Researcher: The target is a DUF86 domain-containing protein, with this sequence: MSKRDYRDSLLDIWREIKHIEQFSASVDYEELIEDEKTLYAIVRCFEVIGEAAKNIPEEIKEKYCQIPWKDMAGMRDKLIHEYFGVDHEILWETIKQQIPRLKMAYLKLLEDYKLKEFSI

The starting design is a 68-residue minibinder: MEEAFRILSEIEAGAERFVDALTRLKEEARQKGDESSYRLLKAAYIAMRQLEFALEDTRALLMILASR

A model of the two together, with the target as the first chain:
């Protein structure tokens, strides 16, 4: 397969943001910490986001500096670096507070690059 | 545009408060073993989470429009 286009990485990030929304919508915090399958699925989404963010050219990251590229690349380590695996409180806070902000900033990038059709 | 963002902020705040209330009601029903109430409250909770996602999308679209 040819070298991966950074445009594919841009779409991977968006897809995983939407997956996080989908998976987290079915649970509240207390339900999430007891649902290992959903928990690991969401953590995997953050892993993909972090890897994809590393493939984005620096000139794009500079142009869209309101997007927290460094934080995205470090999300997995932040969520898993704790002694016993996943830090549930940080994960939930990230889902509830950071993902909506990331989504809003990211949609402008997708619009500018014509990578997403805005439809319901 | 200022009025649109103001109204959107009010709806977002209301949705957040309602989701919090549904979470509490849903947990109360679960602890009582009231399965029928739990199912209805869970369905309402999920519906309101989808509303929150739609509000986020709306805000992002308005921000894009405002940047032109």
């Amino acid at each position: 397969m040819s070298k991966r286009d950074y445009r594919d990485s841009l779409l991977d990030i968006w897809r995983e943001i939407k997956h996080i929304e989908q998976f987290s919508a079915s649970v509240d915090y207390e339900e999430l910490i007891e649902d290992e399958k959903t928990l690991y699925a969401i953590v995997r989404c953050f892993e993909v986001i972090g890897e994809a963010a590393k493939n984005i050219p620096e000139e794009i990251k500079e142009k869209y500096c309101q997007i927290p590229w460094k934080d995205m690349a470090g999300m997995r380590d932040k969520l898993i670096h704790e002694y016993f695996g996943v830090d549930h409180e940080i994960l939930w806070e990230t889902i509830k507070q950071q993902i909506p902000r990331l989504k809003m900033a990211y949609l402008k990038l997708l619009e500018d690059y014509k990578l997403k059709e805005f439809s319901i | 545009m200022e009025e649109a963002f103001r109204i959107l902020s009010e709806i977002e705040a209301g949705a957040e408060r309602f989701v919090d209330a549904l979470t509490r009601l849903k947990e109360e029903a679960r602890q009582k073993g009231d399965e029928s109430s739990y199912r209805l409250l869970k369905a309402a909770y999920i519906a309101m989470r989808q509303l929150e996602f739609a509000l986020e999308d709306t805000r992002a679209l308005l921000m894009i429009l405002a940047s032109r």

How does it sit on the target?

Modeller: The structures and binding effects here are all computed, and would need experiments to confirm them. The binder's second helix makes most of the contacts. Its Tyr38, Lys42, Tyr45 and Ile46 meet the target's Ser26 to Asp28 loop and nearby Glu31, while its later turns follow the target helix bearing Lys103, Met104 and Leu107. From the binder's first helix, Thr23 and Lys26 reach target Asp28.

Researcher: Does isoleucine in place of Leu61, late in the binder's second helix, weaken or strengthen the association?

Modeller: Neither, by prediction, so the starting design stays. Leu61 rests against target Phe118, while isoleucine finds no lasting partner, suggesting that this contact is dispensable.

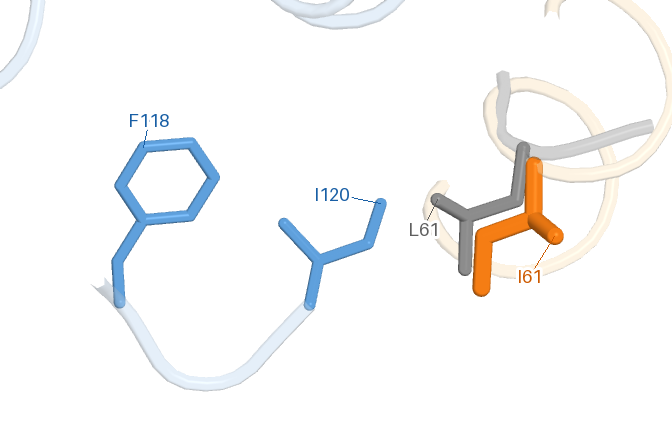
Isoleucine in place of Leu61, with the old side chain gray, the new one orange, and target Phe118 and Ile120 blue. Throughout, dashed lines are the polar contacts of just the one model drawn; the discussion ignores those that don't recur across predictions.

Researcher: Does threonine in place of Ile46, in the same helix, reduce affinity?

Modeller: No, it raises predicted affinity. Isoleucine touches target Ser26; threonine touches both Ala25 and Ser26, and binder Tyr45 now also meets that serine. A smaller, more polar side chain may fit this loop's edge better. This mutant becomes the working design.

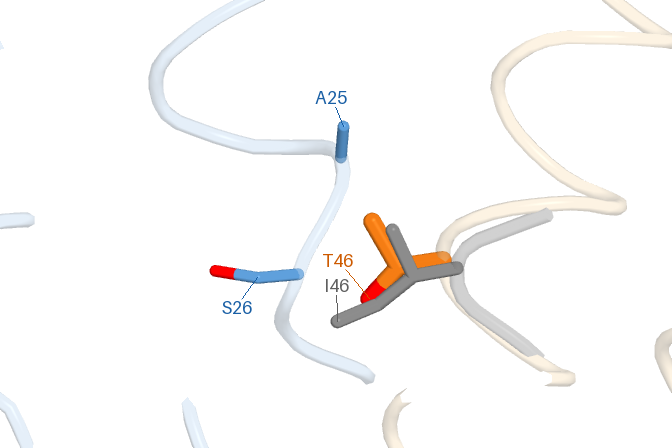
Threonine in place of Ile46, beside target Ala25 and Ser26.

Researcher: Suppose I put glutamine in place of Arg49, a turn further along. What happens to binding?

Modeller: Predicted binding decreases sharply. Arg49 lies against target Ala25, near the like charge of target Lys96. The mutant cannot be placed reliably, so contacts do not explain the loss.

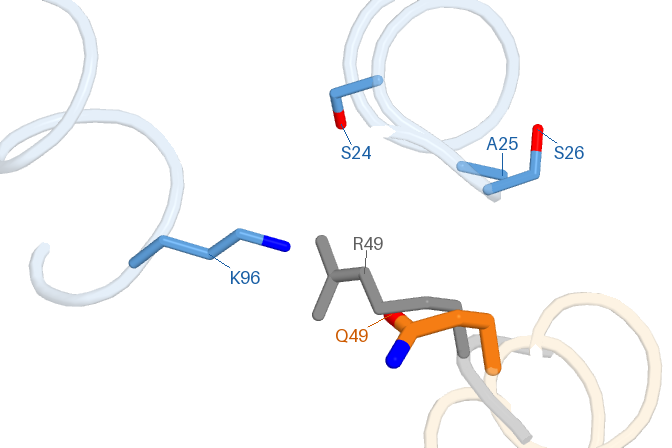
Glutamine in place of Arg49, with target Ser24, Ala25, Ser26 and Lys96.

Researcher: Estimate whether tryptophan in place of Lys42 improves, impairs or maintains binding.

Modeller: It is expected to impair it severely. Lys42 hydrogen-bonds to the backbone of target Ser26 and forms a salt bridge with target Glu31. The mutant has no dependable binding position; perhaps the bulky ring cannot fit this polar site.

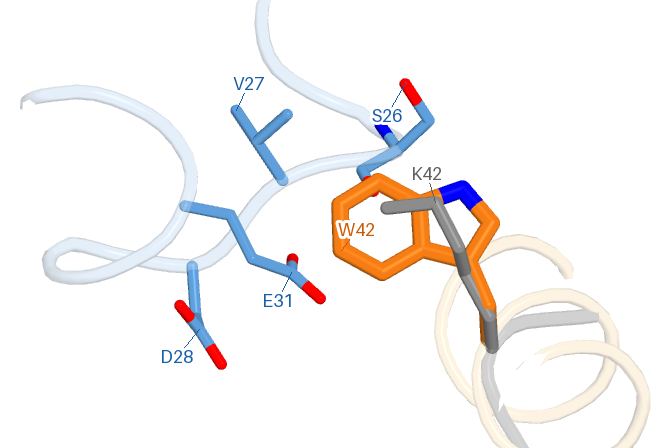
Tryptophan in place of Lys42, overlaid on the earlier design's pose, with target Ser26, Val27, Asp28 and Glu31.

Researcher: Does arginine in place of Glu27, in the binder's first helix, enhance binding?

Modeller: Yes, it enhances predicted binding. Glutamate has no steady partner, whereas arginine forms salt bridges with target Asp28 and Glu30 and leans against the latter. A positive charge plausibly suits this acidic patch. Arg27 joins Thr46 in the working design.

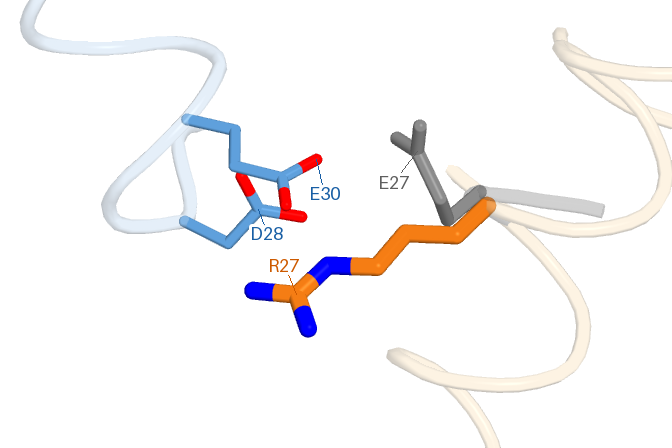
Arginine in place of Glu27, with target Asp28 and Glu30.

Researcher: Is aspartate in place of Glu56, in the second helix, an improvement over the working design?

Modeller: No, it is predicted to be on par, so Glu56 stays. The shorter acid loses the salt bridge to target Lys103, but still touches target Pro100 and picks up Met104, which may compensate.

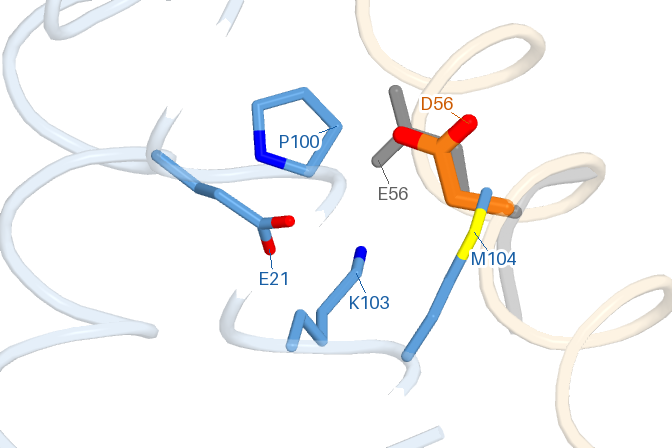
Aspartate in place of Glu56, with target Glu21, Pro100, Lys103 and Met104.

Researcher: Does aspartate in place of Phe53, midway along that helix, weaken or strengthen the association?

Modeller: It weakens the modelled association. The ring lies against target Glu21 and Ala25. Aspartate loses the alanine contact, as does binder Thr46, and sets a negative charge beside target Glu21. Repulsion may outweigh the new polar contacts made by binder Arg49 and Glu52.

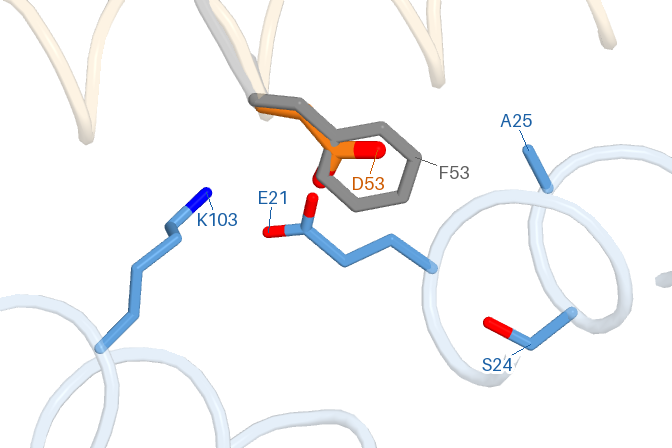
Aspartate in place of Phe53, with target Glu21, Ala25 and Lys103.

Researcher: Does glycine in place of Lys32, in the first helix, reduce affinity?

Modeller: No, computed affinity stays about the same, and the change is not kept. Neither residue holds a contact with the target, though binder Asp57 now touches target Ile120.

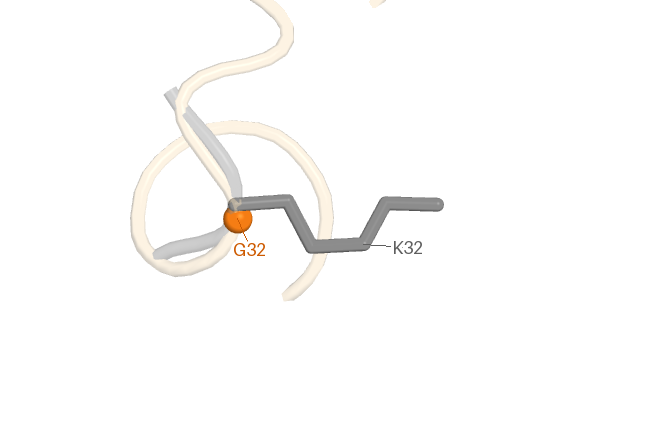
Glycine in place of Lys32, with no target residue near enough to draw.

Researcher: What happens to binding with histidine in place of Phe53?

Modeller: Predicted binding stays put, so Phe53 remains. Like aspartate, histidine loses target Ala25 but keeps Glu21 and the backbone hydrogen bond to Lys103. That suggests aspartate's trouble is its charge or its lack of a ring.

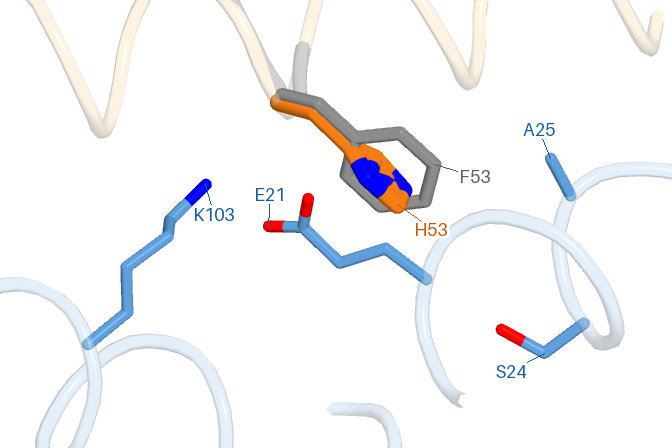
Histidine in place of Phe53, with target Glu21, Ala25 and Lys103.

Researcher: Estimate the effect of asparagine in place of Arg27, together with tyrosine in place of Asp57 in the second helix.

Modeller: The pair is expected to impair binding. Asparagine only grazes target Asp28, giving up arginine's salt bridges. Tyrosine trades salt bridges with target Lys18 and Lys103 for contact with Leu107 and a hydrogen bond to the Ser119 backbone. Either loss of charge pairing could be responsible.

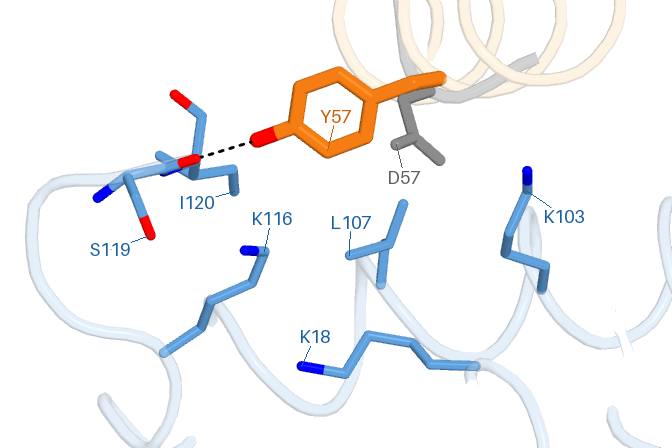
Tyrosine in place of Asp57, with target Lys18, Lys103, Leu107 and Ser119.

Researcher: Does asparagine in place of Lys42, with isoleucine in place of Ala60 further along the helix, enhance binding?

Modeller: No, modelled binding is essentially unaltered, and neither is kept. Asparagine retains the hydrogen bond to target Ser26 without the Glu31 salt bridge. Ala60 touches target Met104 and Leu107, while isoleucine touches Lys103, Met104 and Ile120. The effects could be small or could cancel.

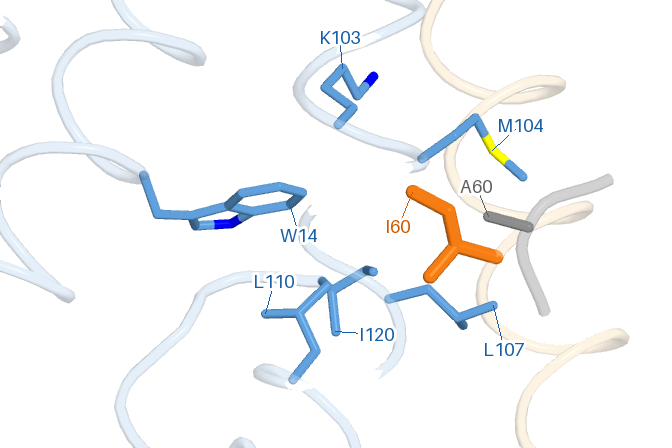
Isoleucine in place of Ala60, with target Lys103, Met104, Leu107 and Ile120.

Researcher: Is lysine in place of Arg30, in the first helix, an improvement?

Modeller: No, the prediction puts it level, so Arg30 stays. Arginine forms a salt bridge with target Glu34, which lysine hardly reaches, so that pairing seems to add little.

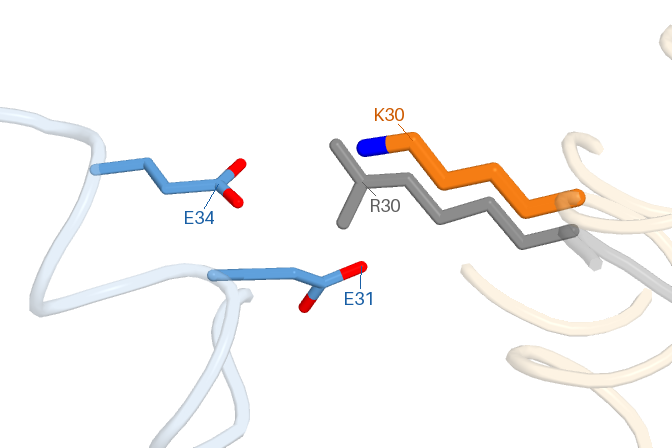
Lysine in place of Arg30, with target Glu31 and Glu34.

Researcher: Do methionine in place of Arg27 and phenylalanine in place of Tyr45 together weaken or strengthen the association?

Modeller: They are predicted to weaken it. Uncharged methionine loses the salt bridges and just brushes target Asp28. Phenylalanine still covers the target loop, but lacks the hydroxyl to bond with its Val27 backbone. This mutant cannot separate the two losses.

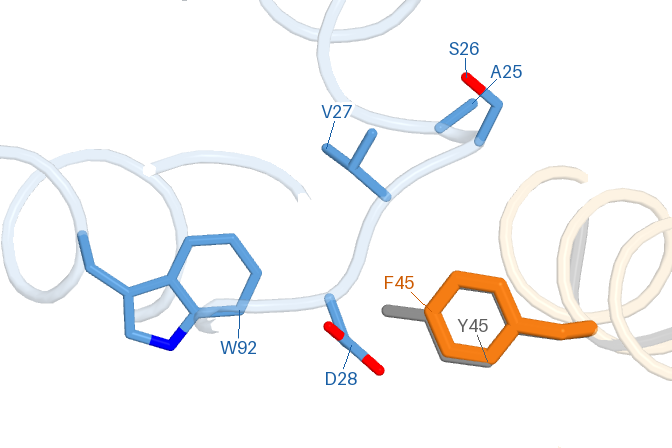
Phenylalanine in place of Tyr45, with target Ser26, Val27 and Asp28.

Researcher: Does tryptophan in place of Ile64, near the second helix's end, reduce affinity?

Modeller: Yes, it reduces computed affinity. Isoleucine nestles against target Leu107, Lys108 and Glu111. Tryptophan keeps only Glu111, and binder Arg68 loses its salt bridge to that residue. The ring is probably too large to sit in the same place.

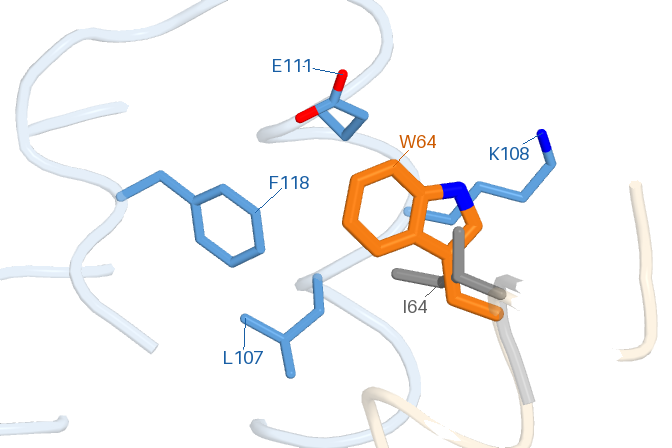
Tryptophan in place of Ile64, with target Leu107, Lys108 and Glu111.

Researcher: If I introduce lysine in place of Arg59, in that helix too, what happens?

Modeller: Modelled binding holds steady, and Arg59 is retained. Both long, positive side chains lie against target Met104, apparently doing the same job.

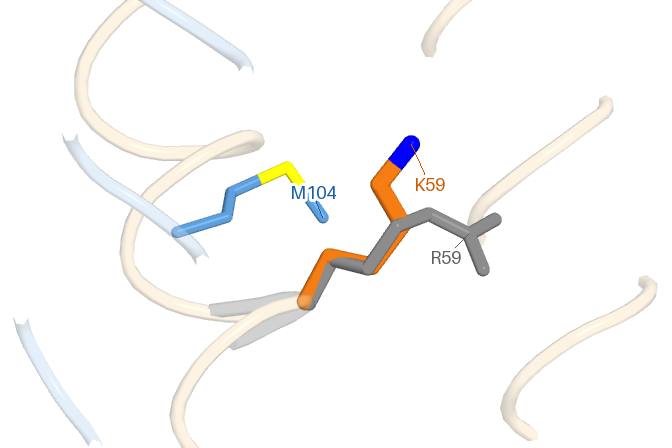
Lysine in place of Arg59, with target Met104.

Researcher: Would glutamine in place of Lys42, plus serine in place of Thr46, improve, impair or maintain binding?

Modeller: The prediction is that they impair it. Glutamine loses the hydrogen bond to target Ser26 and the salt bridge to Glu31, while serine, lacking threonine's methyl group, scarcely meets target Ala25 and Ser26. Binder Arg27, Ile64 and Arg68 also lose contacts. Neither change can be blamed alone.

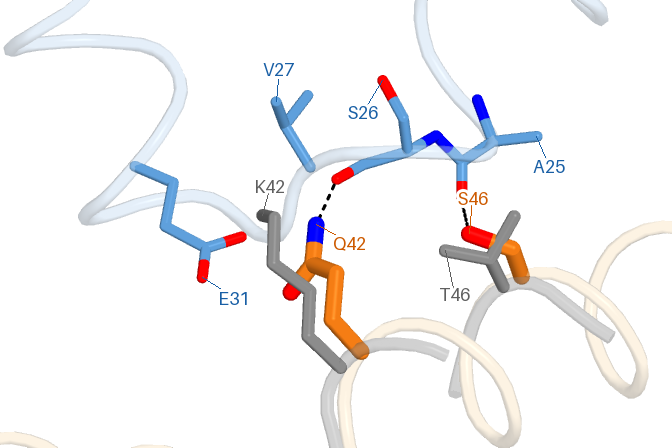
Glutamine in place of Lys42 and serine in place of Thr46, with target Ala25, Ser26 and Glu31.

Researcher: Does arginine in place of Tyr38, early in the second helix, enhance binding?

Modeller: No, predicted binding is much the same, so Tyr38 stays. A hydrogen bond to target Glu31 becomes a salt bridge, while binder Arg27 stops leaning on target Glu30. Either polar partner seems acceptable.

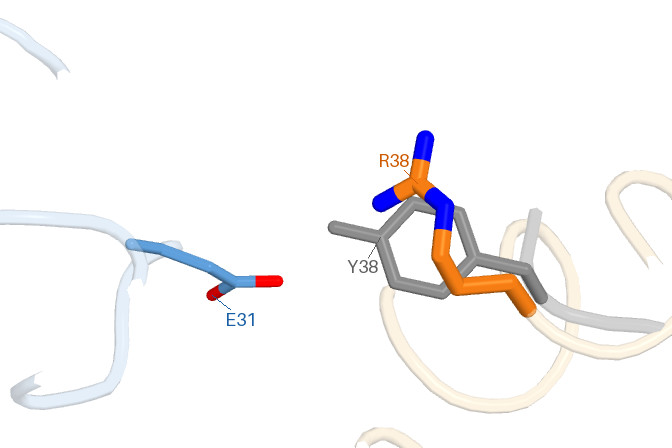
Arginine in place of Tyr38, with target Glu31.

Researcher: Is isoleucine in place of Thr58, with glycine in place of Ala60, both in the second helix, an improvement?

Modeller: Yes, a predicted improvement, and both enter the working design. Neither residue at position 58 has a steady target contact, and glycine only skims target Met104 and Leu107, where alanine rests against them. The contacts do not explain the gain or show which change supplies it.

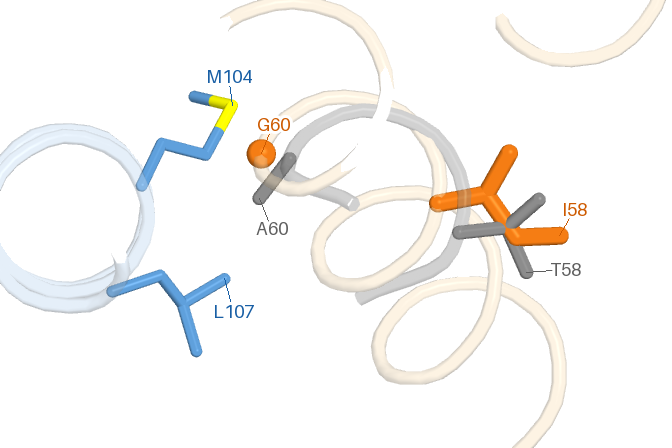
Glycine in place of Ala60 and isoleucine in place of Thr58, with target Met104 and Leu107.

Researcher: Do valine in place of Phe53 and arginine in place of Glu56 weaken or strengthen the association?

Modeller: Together they greatly weaken the modelled association. Valine keeps only target Glu21, losing Ala25 and the backbone hydrogen bond to Lys103. Arginine keeps only target Pro100 and cannot pair with the positive Lys103. Binder Arg27, Tyr45 and Thr46 also lose contacts around the target loop while binder Arg49 gains hydrogen bonds there, suggesting a wider shift.

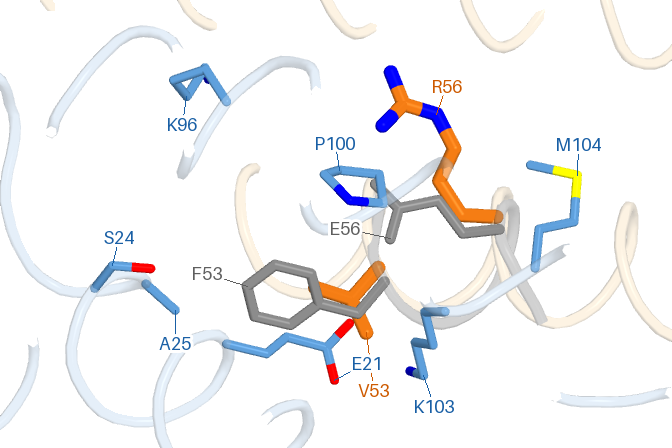
Arginine in place of Glu56 and valine in place of Phe53, with target Glu21, Ala25, Pro100 and Lys103.

Researcher: Which design is best overall?

Modeller: The one carrying Arg27, Thr46, Ile58 and Gly60, which has a confidently modelled interface and is predicted to bind far better than the start: MEEAFRILSEIEAGAERFVDALTRLKREARQKGDESSYRLLKAAYTAMRQLEFALEDIRGLLMILASR

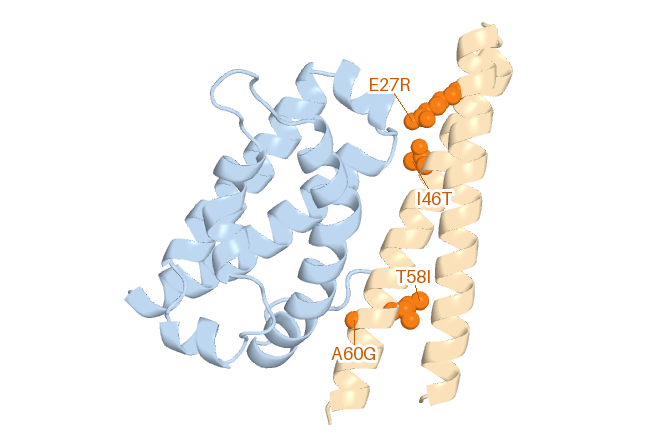
The final complex, with the target pale blue, the binder pale orange and side chains that differ from the start as orange spheres.

Researcher: What does this target want from a binder?

Modeller: Around the target's loop and acidic patch, the predictions favor a binder with positive Arg27, compact Thr46 and hydrogen-bond donors that reach the loop backbone, as Lys42 and Tyr45 do, though the evidence for those bonds comes from paired changes. Further along the binder, they favor Arg49, a ring at 53 and a moderately sized hydrophobic residue at 64. Acids at 56 and 57, near target Lys103, appear suitable, and Ile58 with Gly60 is supported only as a pair.

They disfavor tryptophan at 42 or 64, glutamine at 49 and aspartate at 53, along with the combinations that remove the charge at 27, reverse it at 56, or loosen 42 and 46 together.